A tyrosine on a short helix, flanked by leucine, valine and alanine, marked the binding site on the target, a phage tail protein from Enterobacter. The site also took in a short strand with its adjoining loop, and a long helix rich in glutamate.

Target sequence: MGYVYRASTGGFYCDELEAVYRKAGTWPGFFVRVSDEDYRNLMEGLSQGKMIVPNKQCYPVLQERPAPSRDELIAEAEEKRRELIESALQSISVIQLKQMNGRSLTEKEVTRLNDVLDYIEALEATETDAAPDIHWPELAA

The starting design was a 65-residue minibinder: SIAEAFLAVIRRLKRRGVPGVNLMSADVEEEDGDIVIRLKVMYYFRGRLYVREFKYKNGKLYLLR

Computed backbone of the complex, before any changes:
């Protein structure tokens, strides 16, 4: 298993997944190859709270992470809220189509729809300016 | 498949302007008789590192955390 790194994106791309990346149109046209040992050390550094930045040769190296500002924490929380709402809406897309076309919902579908709607309402009510100490609502499986 | 699940993640994040997504782990599970794939991914967006976990079930992608 091998990895390549593109400094302009900050991304690592596994060689075994090249076909998947190419199908999505995101395989890098320019990259450096990263040794397996360096990759492991970089990932360990991430788990310790460091960050990865390119050096002058576009090779990934570890650097100490500055603490995020309050504005950065709020922006991250707002993005997370948006992503959670999008995911929840996608989970009921078929139910929405049934309603738009006048089809009957099963009892389970009605329960699921209401659970998802309640969850989205709770997400929309979640104040992100309390970041990073946010208690996100959870949706039952 | 893991490939289908990861492709869905890449496409979703590409729509948001994220060009490089690293797959950190993938686990195949079963939930109510359905195959569920959990993906942990890493990416940089506007200079910040994000780590996200997704669930892929029945062709749909869910953000977990």
């Amino acid at each position: 298993m091998g990895y390549v790194y593109r400094a302009s994106t900050g991304g690592f791309y596994c060689d075994e997944l090249e076909a998947v990346y190419r199908k999505a149109g995101t395989w890098p046209g320019f990259f450096v190859r990263v040794s397996d040992e360096d990759y492991r050390n970089l990932m360990e550094g991430l788990s310790q709270g460091k960050m990865i930045v390119p050096n002058k040769q576009c090779y990934p190296v570890l650097q100490e992470r500055p603490a995020p500002s309050r504005d950065e924490l709020i922006a991250e929380a707002e993005e997370k809220r948006r992503e959670l709402i999008e995911s929840a809406l996608q989970s009921i897309s078929v139910i929405q189509l049934k309603q738009m076309n006048g089809r009957s919902l099963t009892e389970k579908e009605v329960t699921r729809l209401n659970d998802v709607l309640d969850y989205i309402e709770a997400l929309e009510a979640t104040e992100t300016d309390a970041a990073p100490d946010i208690h996100w609502p959870e949706l039952a499986a | 498949s893991i490939a289908e699940a990861f492709l869905a993640v890449i496409r979703r994040l590409k729509r948001r302007g994220v060009p490089g997504v690293n797959l950190m782990s993938a686990d195949v599970e079963e939930e109510d008789g359905d195959i569920v794939i959990r993906l942990k991914v890493m990416y940089y967006f506007r200079g910040r590192l994000y780590v996200r976990e997704f669930k892929y079930k029945n062709g749909k992608l869910y953000l977990l955390r």

All structures were computed rather than measured, so every effect on binding should be read as a prediction.

In the starting model, the binder's helix laid Phe6, Leu7 and Ile10 on the patch around target Tyr21. The following binder loop ran past target Thr9, while the binder's strands reached target Met43, Leu46 and the acidic helix. Each round applied swaps to the best design so far, the incumbent.

Introduced into the binder in round 1, p.Ala3Lys and p.Lys60Leu improved the predicted affinity. On the binder's helix, Ala3 had only grazed target Val20, whereas Lys3 lay against both Leu17 and Val20, plausibly using the hydrocarbon part of its long side chain. In the fourth strand, Lys60 had brushed target Ser91 and Val94, and Leu60 kept no steady contact. Binder Met24 also settled onto target Met43. Neither swap was tested alone, and both were carried forward.

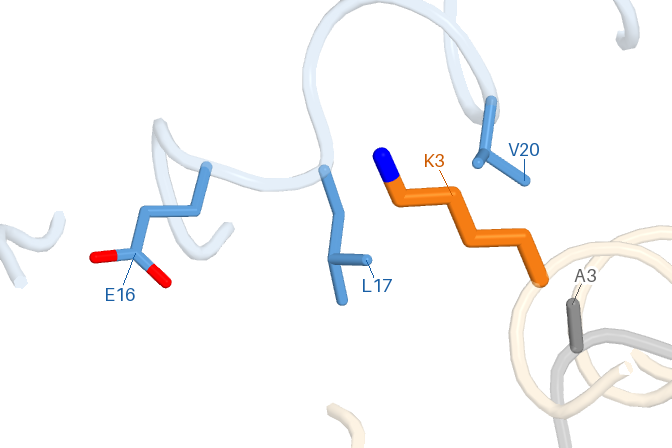
The p.Ala3Lys swap, with the old side chain in gray, the new one in orange, and target Glu16, Leu17 and Val20 in blue. The close-ups each come from a single predicted structure, whose polar contacts are dashed; the discussion ignores those that don't recur across predictions.

Predicted affinity after p.Gly20Ala and p.Val21Tyr, in round 2, was reduced. In the binder's loop, Ala20 rested on target Tyr13, which glycine had scarcely reached. The new tyrosine kept valine's backbone hydrogen bond to target Tyr21 and added packing on Thr26. However, binder Ile10 lost target Thr26, Lys3 lost target Leu17 and Met24 lost target Met43, suggesting that the bulkier loop displaced its neighbors. The incumbent stayed.

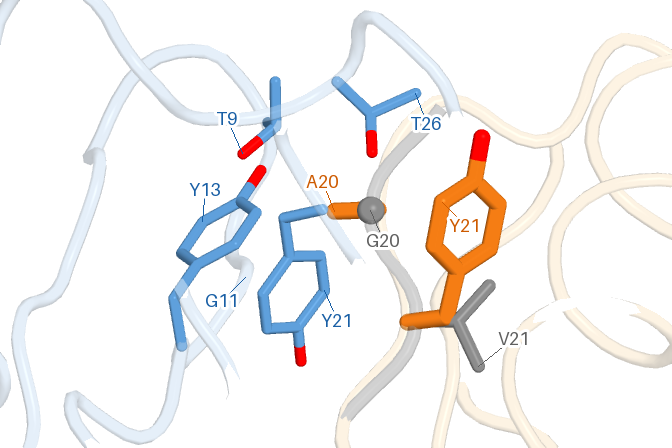
The p.Val21Tyr and p.Gly20Ala swaps near target Tyr13, Tyr21 and Thr26, with the old binder laid onto the new pose.

In round 3, the binder with p.Pro19Asp and p.Met24Leu was a stronger predicted hit than the incumbent. Asp19 kept proline's packing on target Thr9 and added a hydrogen bond to Tyr13, which the backbone of binder Gly20 now bonded as well. In the first strand, Leu24 gave up methionine's contact with target Met43 and only skimmed Tyr39. The loop's new polar contacts seemed the likelier source of the gain, and both swaps were kept.

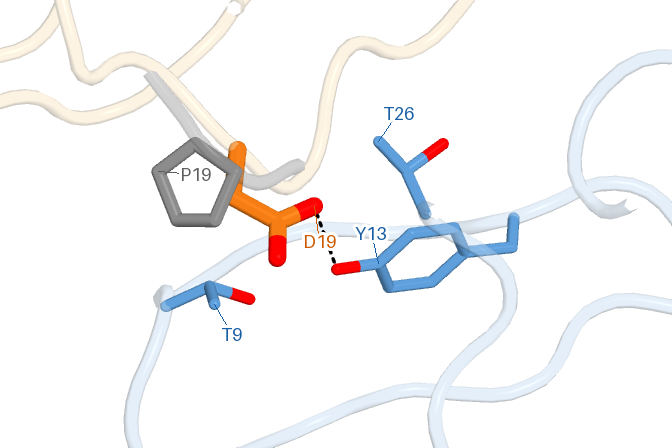
The p.Pro19Asp swap beside target Thr9, Tyr13 and Thr26, with the old binder laid onto the new pose.

For the p.Ile10Ala and p.Lys14Arg variant of round 4, the modelled strength of binding shrank sharply. Binder Ile10 had nestled among target Tyr21, Ala24 and Thr26, while binder Lys14 had bonded to the backbone of Ala24 and leaned on Thr26. The variant could not be placed reliably, so its contacts were unknown. Alanine may have left a hydrophobic gap, though arginine could have contributed too.

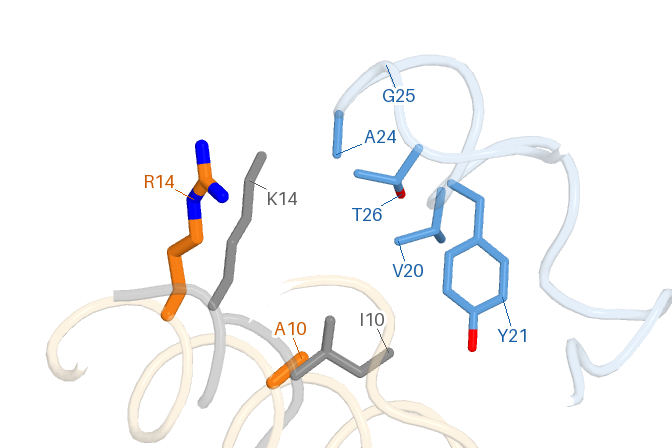
The p.Lys14Arg and p.Ile10Ala swaps facing target Tyr21, Ala24, Gly25 and Thr26.

Introduced together in round 5, p.Arg12Glu, p.Gly20Asn and p.Arg48Ile gave a better computed affinity. Asn20 packed against target Thr9 and hydrogen-bonded to its backbone, a role suited to a small amide. The backbone bond to target Tyr13 passed from binder position 20 to Asp19, which lost its earlier Tyr13 bond and Thr9 packing. Glu12 exchanged arginine's hydrogen bond to target Gln90 for a seemingly unfavorable place near Glu86, and Ile48 lost arginine's faint contact with target Glu72 and Glu76. Elsewhere, binder Tyr43 bonded to target Glu83, binder Arg52 met target Lys80, and binder Arg16 lost its salt bridge to target Glu79. No single swap could be credited, and all three entered the incumbent.

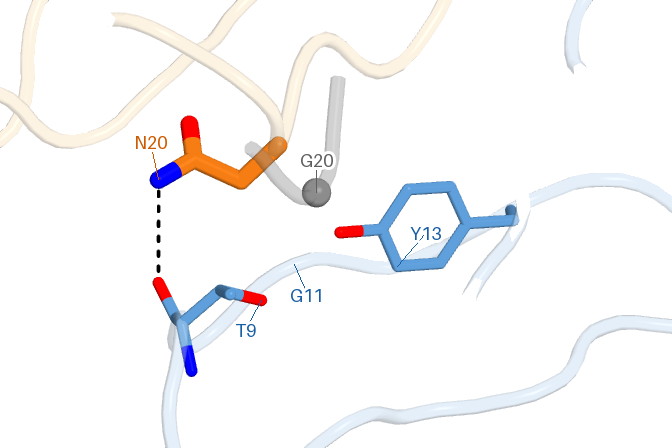
The p.Gly20Asn swap next to target Thr9, Gly11 and Tyr13.

Expected affinity after p.Ile10Phe and p.Arg16Val, in round 6, was greatly reduced. No dependable model of the complex emerged. A phenyl ring may have been too large for isoleucine's niche beside target Tyr21, and valine could not replace the salt bridges from binder Arg16 to target Glu83 and Glu86. Both swaps were dropped.

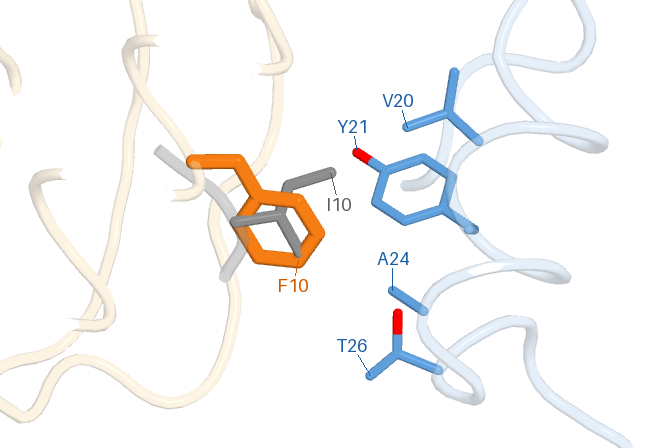
The p.Ile10Phe swap among target Val20, Tyr21, Ala24 and Thr26.

The round 7 binder, with p.Glu12Tyr, p.Asp19Lys and p.Asn20Tyr, was a far weaker predicted hit than the incumbent. Tyr20 spread over target Thr9, Gly10, Gly11 and Tyr13 and bonded to the Gly10 backbone. Binder Lys19, however, lost the backbone bond to target Tyr13 and hardly reached Thr26, while binder Tyr12 only grazed the acidic helix. Binder Ile10 and Lys14 also left target Thr26, and binder Lys55 left target Ala141. Wider packing at one loop position apparently did not repay these losses.

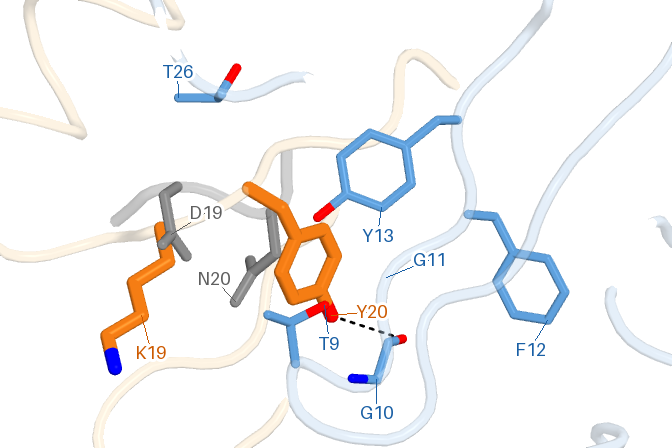
The p.Asn20Tyr and p.Asp19Lys swaps alongside target Thr9 through Tyr13 and Thr26.

For the p.Tyr62Lys and p.Leu63Tyr variant of round 8, predicted binding persisted at about the same strength. In the fourth strand, Lys62 traded tyrosine's packing on target Ser91 and Arg112 for Gln90. Binder Tyr63 kept the backbone bond to target Ser87 and added a hydrogen bond to Glu83, but lost leucine's contact with Leu84. With packing elsewhere also gained and lost, the changes appeared to cancel, and the incumbent was retained.

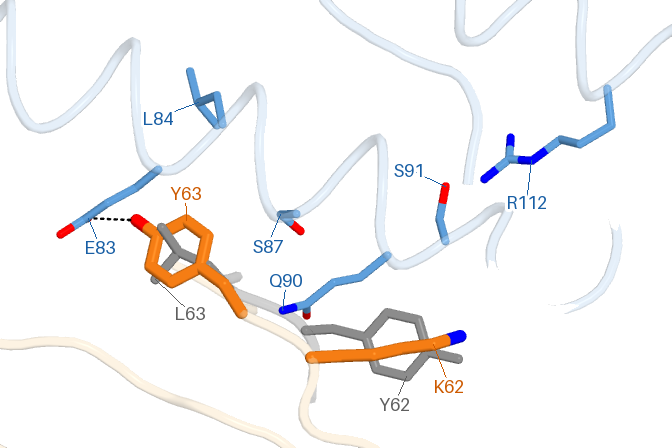
The p.Leu63Tyr and p.Tyr62Lys swaps near target Glu83, Leu84, Ser87, Gln90, Ser91 and Arg112.

Introduced into the loop in round 9, p.Asp19Thr and p.Asn20Thr roughly conserved the modelled affinity. Thr19 matched aspartate's backbone bond to target Tyr13 and its packing on Thr26, suggesting that a negative charge was dispensable there. Binder Thr20 lost the hydrogen bond to target Thr9 but lay against both Thr9 and Gly11. Binder Arg16 switched a salt bridge from target Glu86 to Glu79. The swaps were not adopted.

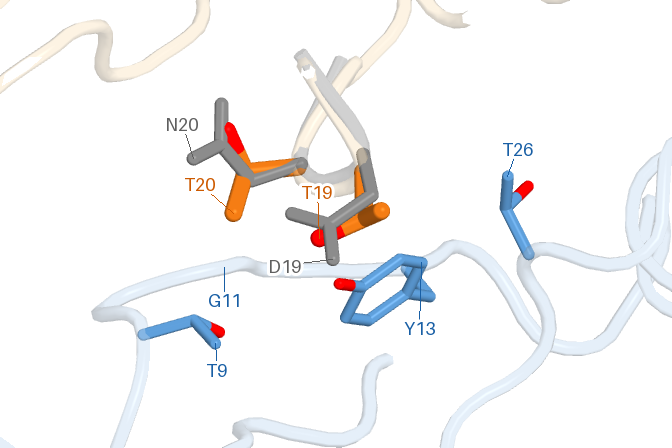
The p.Asn20Thr and p.Asp19Thr swaps beside target Thr9, Gly11, Tyr13 and Thr26.

Computed affinity after p.Ile10Ala and p.Tyr50Lys, in round 10, fell steeply. The variant had no trustworthy placement on the target. In the third strand, Tyr50 had rested on target Glu79, where a lysine seemed chemically reasonable, so suspicion fell mainly on the loss of isoleucine's bulk against target Tyr21, Ala24 and Thr26.

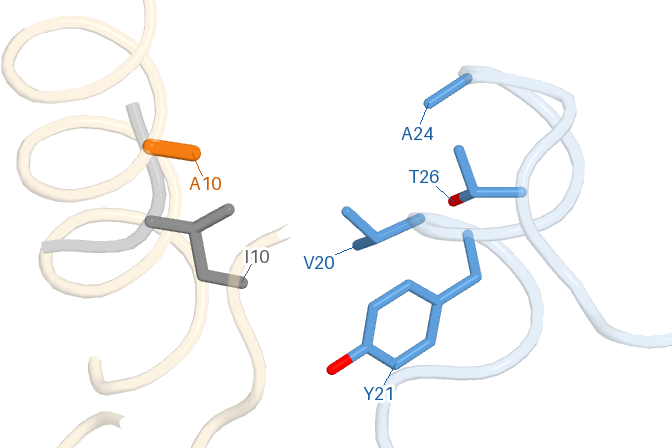
The p.Ile10Ala swap opposite target Val20, Tyr21, Ala24 and Thr26.

In round 11, the binder with p.Phe6Leu and p.Tyr50Lys was a weaker predicted hit than the incumbent. Phe6 had packed against target Leu17 and Tyr21, whereas leucine reached Leu17 and Val20, forfeiting the contact between aromatic rings. Binder Lys50 formed salt bridges with target Glu76 and Glu79, and binder Arg52 gained one with Glu76, but binder Arg16 lost its Glu86 bridge and Glu83 packing. The new charge pairs apparently did not offset the losses.

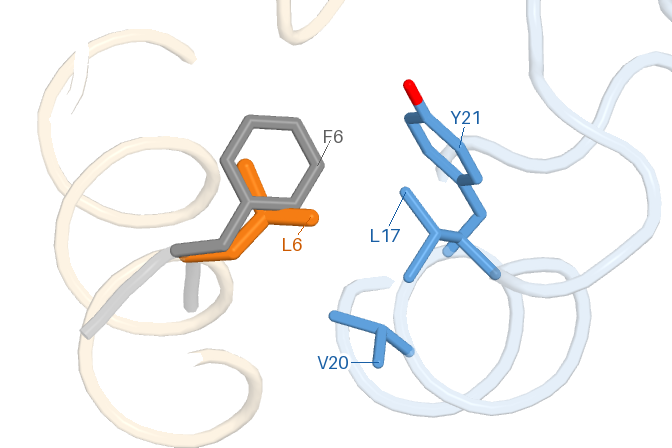
The p.Phe6Leu swap beside target Leu17, Val20 and Tyr21.

For the p.Val21Leu and p.Tyr50Val variant of round 12, the expected strength of binding shrank. Binder Leu21 preserved the backbone bond to target Tyr21, and Val50 lay on target Glu76 instead of Glu79. Binder Asp19 lost target Thr26 and Lys55 lost target Ala141, while binder Ile10, Ile48 and Arg52 gained contacts. These mixed changes did not clearly explain the decline.

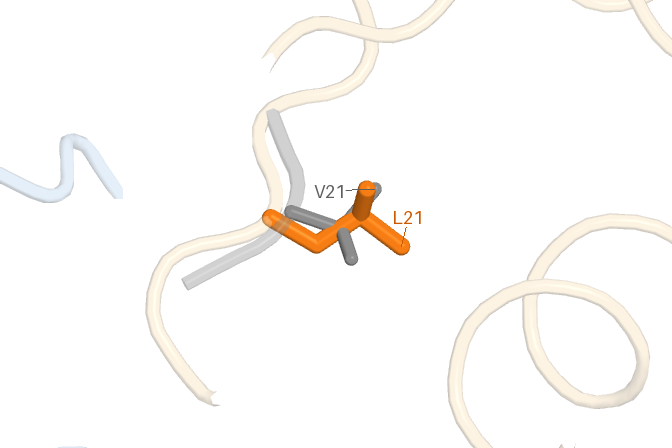
The p.Val21Leu swap, with no target residue close enough to be drawn.

Introduced in round 13, p.Phe6Tyr and p.Arg65Glu severely compromised the predicted affinity. The model gave no reliable arrangement of the two chains. Tyrosine may have forced a hydroxyl into the nonpolar contact with target Leu17 and Tyr21. At the binder's C-terminus, Arg65 had formed a salt bridge with target Glu138, which a glutamate would probably repel.

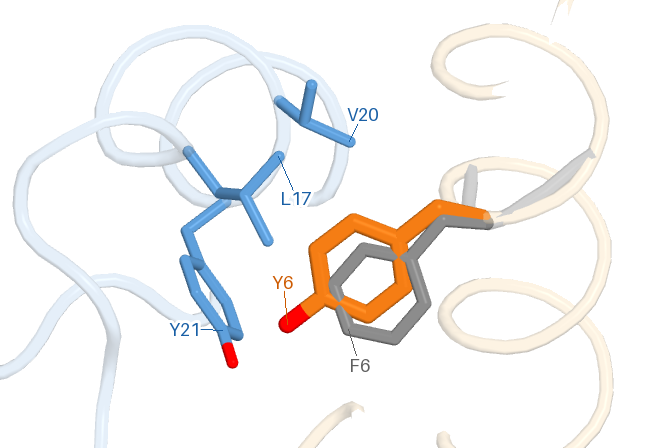
The p.Phe6Tyr swap near target Leu17, Val20 and Tyr21, with the variant laid onto the earlier design's pose.

Modelled affinity after p.Ile10Met, p.Glu31Lys and p.Met42Ile, in round 14, was much reduced. The new contacts could not be established. Binder Glu31 had only brushed target Ala141, but Met42, in the second strand, had covered target Met43 and Leu46, and Ile10 had sat against target Tyr21. Positions 10 and 42 both stayed hydrophobic, suggesting that side-chain shape mattered at one or both.

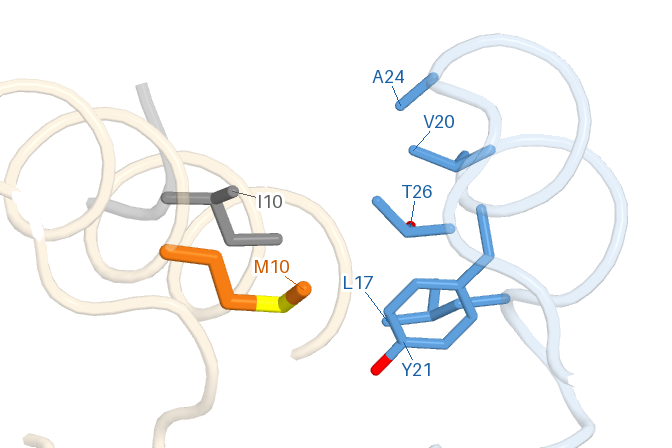
The p.Ile10Met swap among target Leu17, Val20, Tyr21, Ala24 and Thr26.

The round 15 binder, with p.Ile10Ala, p.Arg16Tyr and p.Arg65Asp, was a far weaker computed hit than the incumbent. Its position on the target was uncertain. The swaps shortened the side chain facing target Tyr21 and removed the arginines that had paired with target Glu83, Glu86 and Glu138, and any of these losses could have contributed.

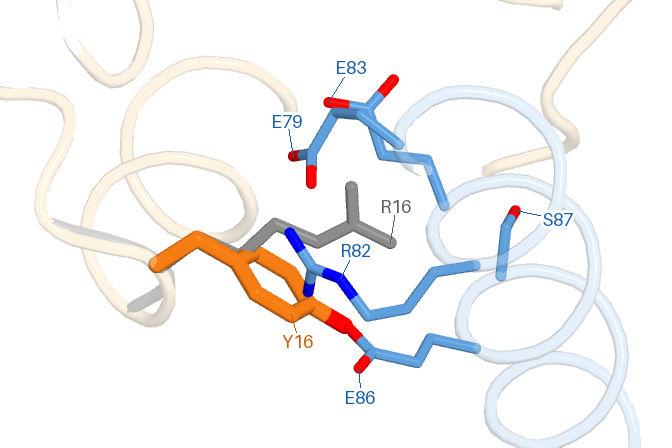
The p.Arg16Tyr swap near target Glu79, Arg82, Glu83 and Glu86, with the variant laid onto the earlier design's pose.

For the p.Lys14Trp and p.Asn22Trp variant of round 16, predicted binding strength dropped sharply. In the first strand, Asn22 had lain on target Phe12 and hydrogen-bonded to Tyr39, while binder Lys14 had bonded to the backbone of target Ala24. No convincing complex was obtained, perhaps because the large indole rings could neither fit these spaces nor reproduce the bonds.

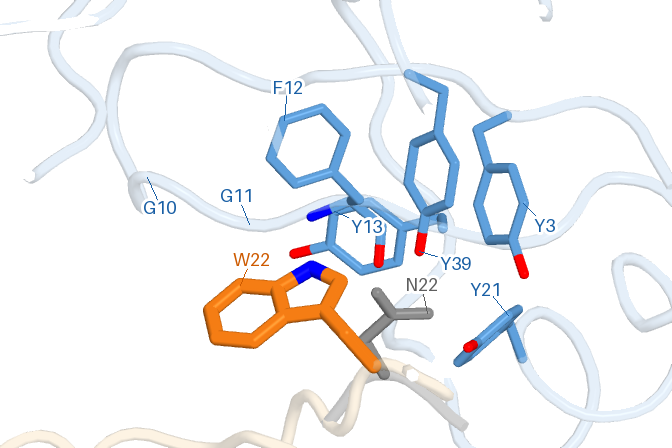
The p.Asn22Trp swap amid target residues including Phe12, Tyr13, Tyr21 and Tyr39.

Introduced in round 17, p.Lys3Val, p.Asp19His and p.Asn20Trp left the expected affinity badly compromised. The variant's binding geometry remained unresolved. Valine may have been too short to match lysine's reach to target Leu17 and Val20. As in round 7, larger residues at binder positions 19 and 20 may also have disturbed the loop's fit against target Thr9 and Tyr13.

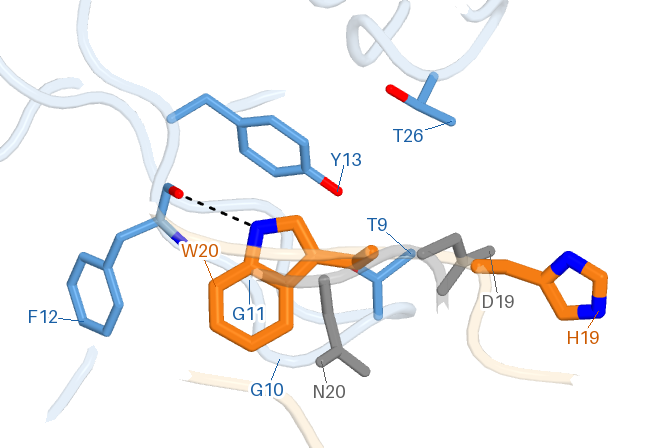
The p.Asn20Trp and p.Asp19His swaps alongside target Thr9 through Tyr13 and Thr26.

The best design overall was the incumbent from round 5, carrying p.Ala3Lys, p.Arg12Glu, p.Pro19Asp, p.Gly20Asn, p.Met24Leu, p.Arg48Ile and p.Lys60Leu. It was predicted to bind far better than the starting design, and its interface was modelled with confidence.

Final sequence: SIKEAFLAVIRELKRRGVDNVNLLSADVEEEDGDIVIRLKVMYYFRGILYVREFKYKNGLLYLLR

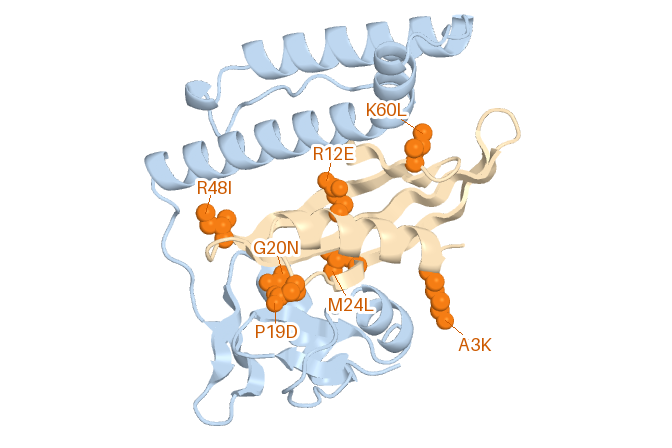
The whole final complex, with the target in pale blue, the binder in pale orange and the side chains that differ from the start as orange spheres.

Because swaps always came in groups, preferences at single positions remained inferences. The predictions favored a binder helix fitted closely to the patch around target Tyr21, with Phe6, Leu7 and Ile10 at its center and long lysines at positions 3 and 14. Every variant that replaced Ile10 fared far worse. In the binder's loop, they favored small polar residues at 19 and 20, a backbone bond to target Tyr13, and valine at 21. The favored strands kept Asn22 against target Phe12 and Tyr39, and Met42 against target Met43 and Leu46.

Opposite the target's glutamates, the predictions favored keeping binder Arg16, Tyr50 and Arg65, whereas positions 62 and 63 tolerated the pair of swaps tried. They disfavored designs that reshaped binder positions 6 or 10, put large rings at 14 or at 19 through 22, or reversed the charge at 65. Extra contacts brought no predicted benefit when they came at the cost of the helix's packing on target Tyr21 and Thr26.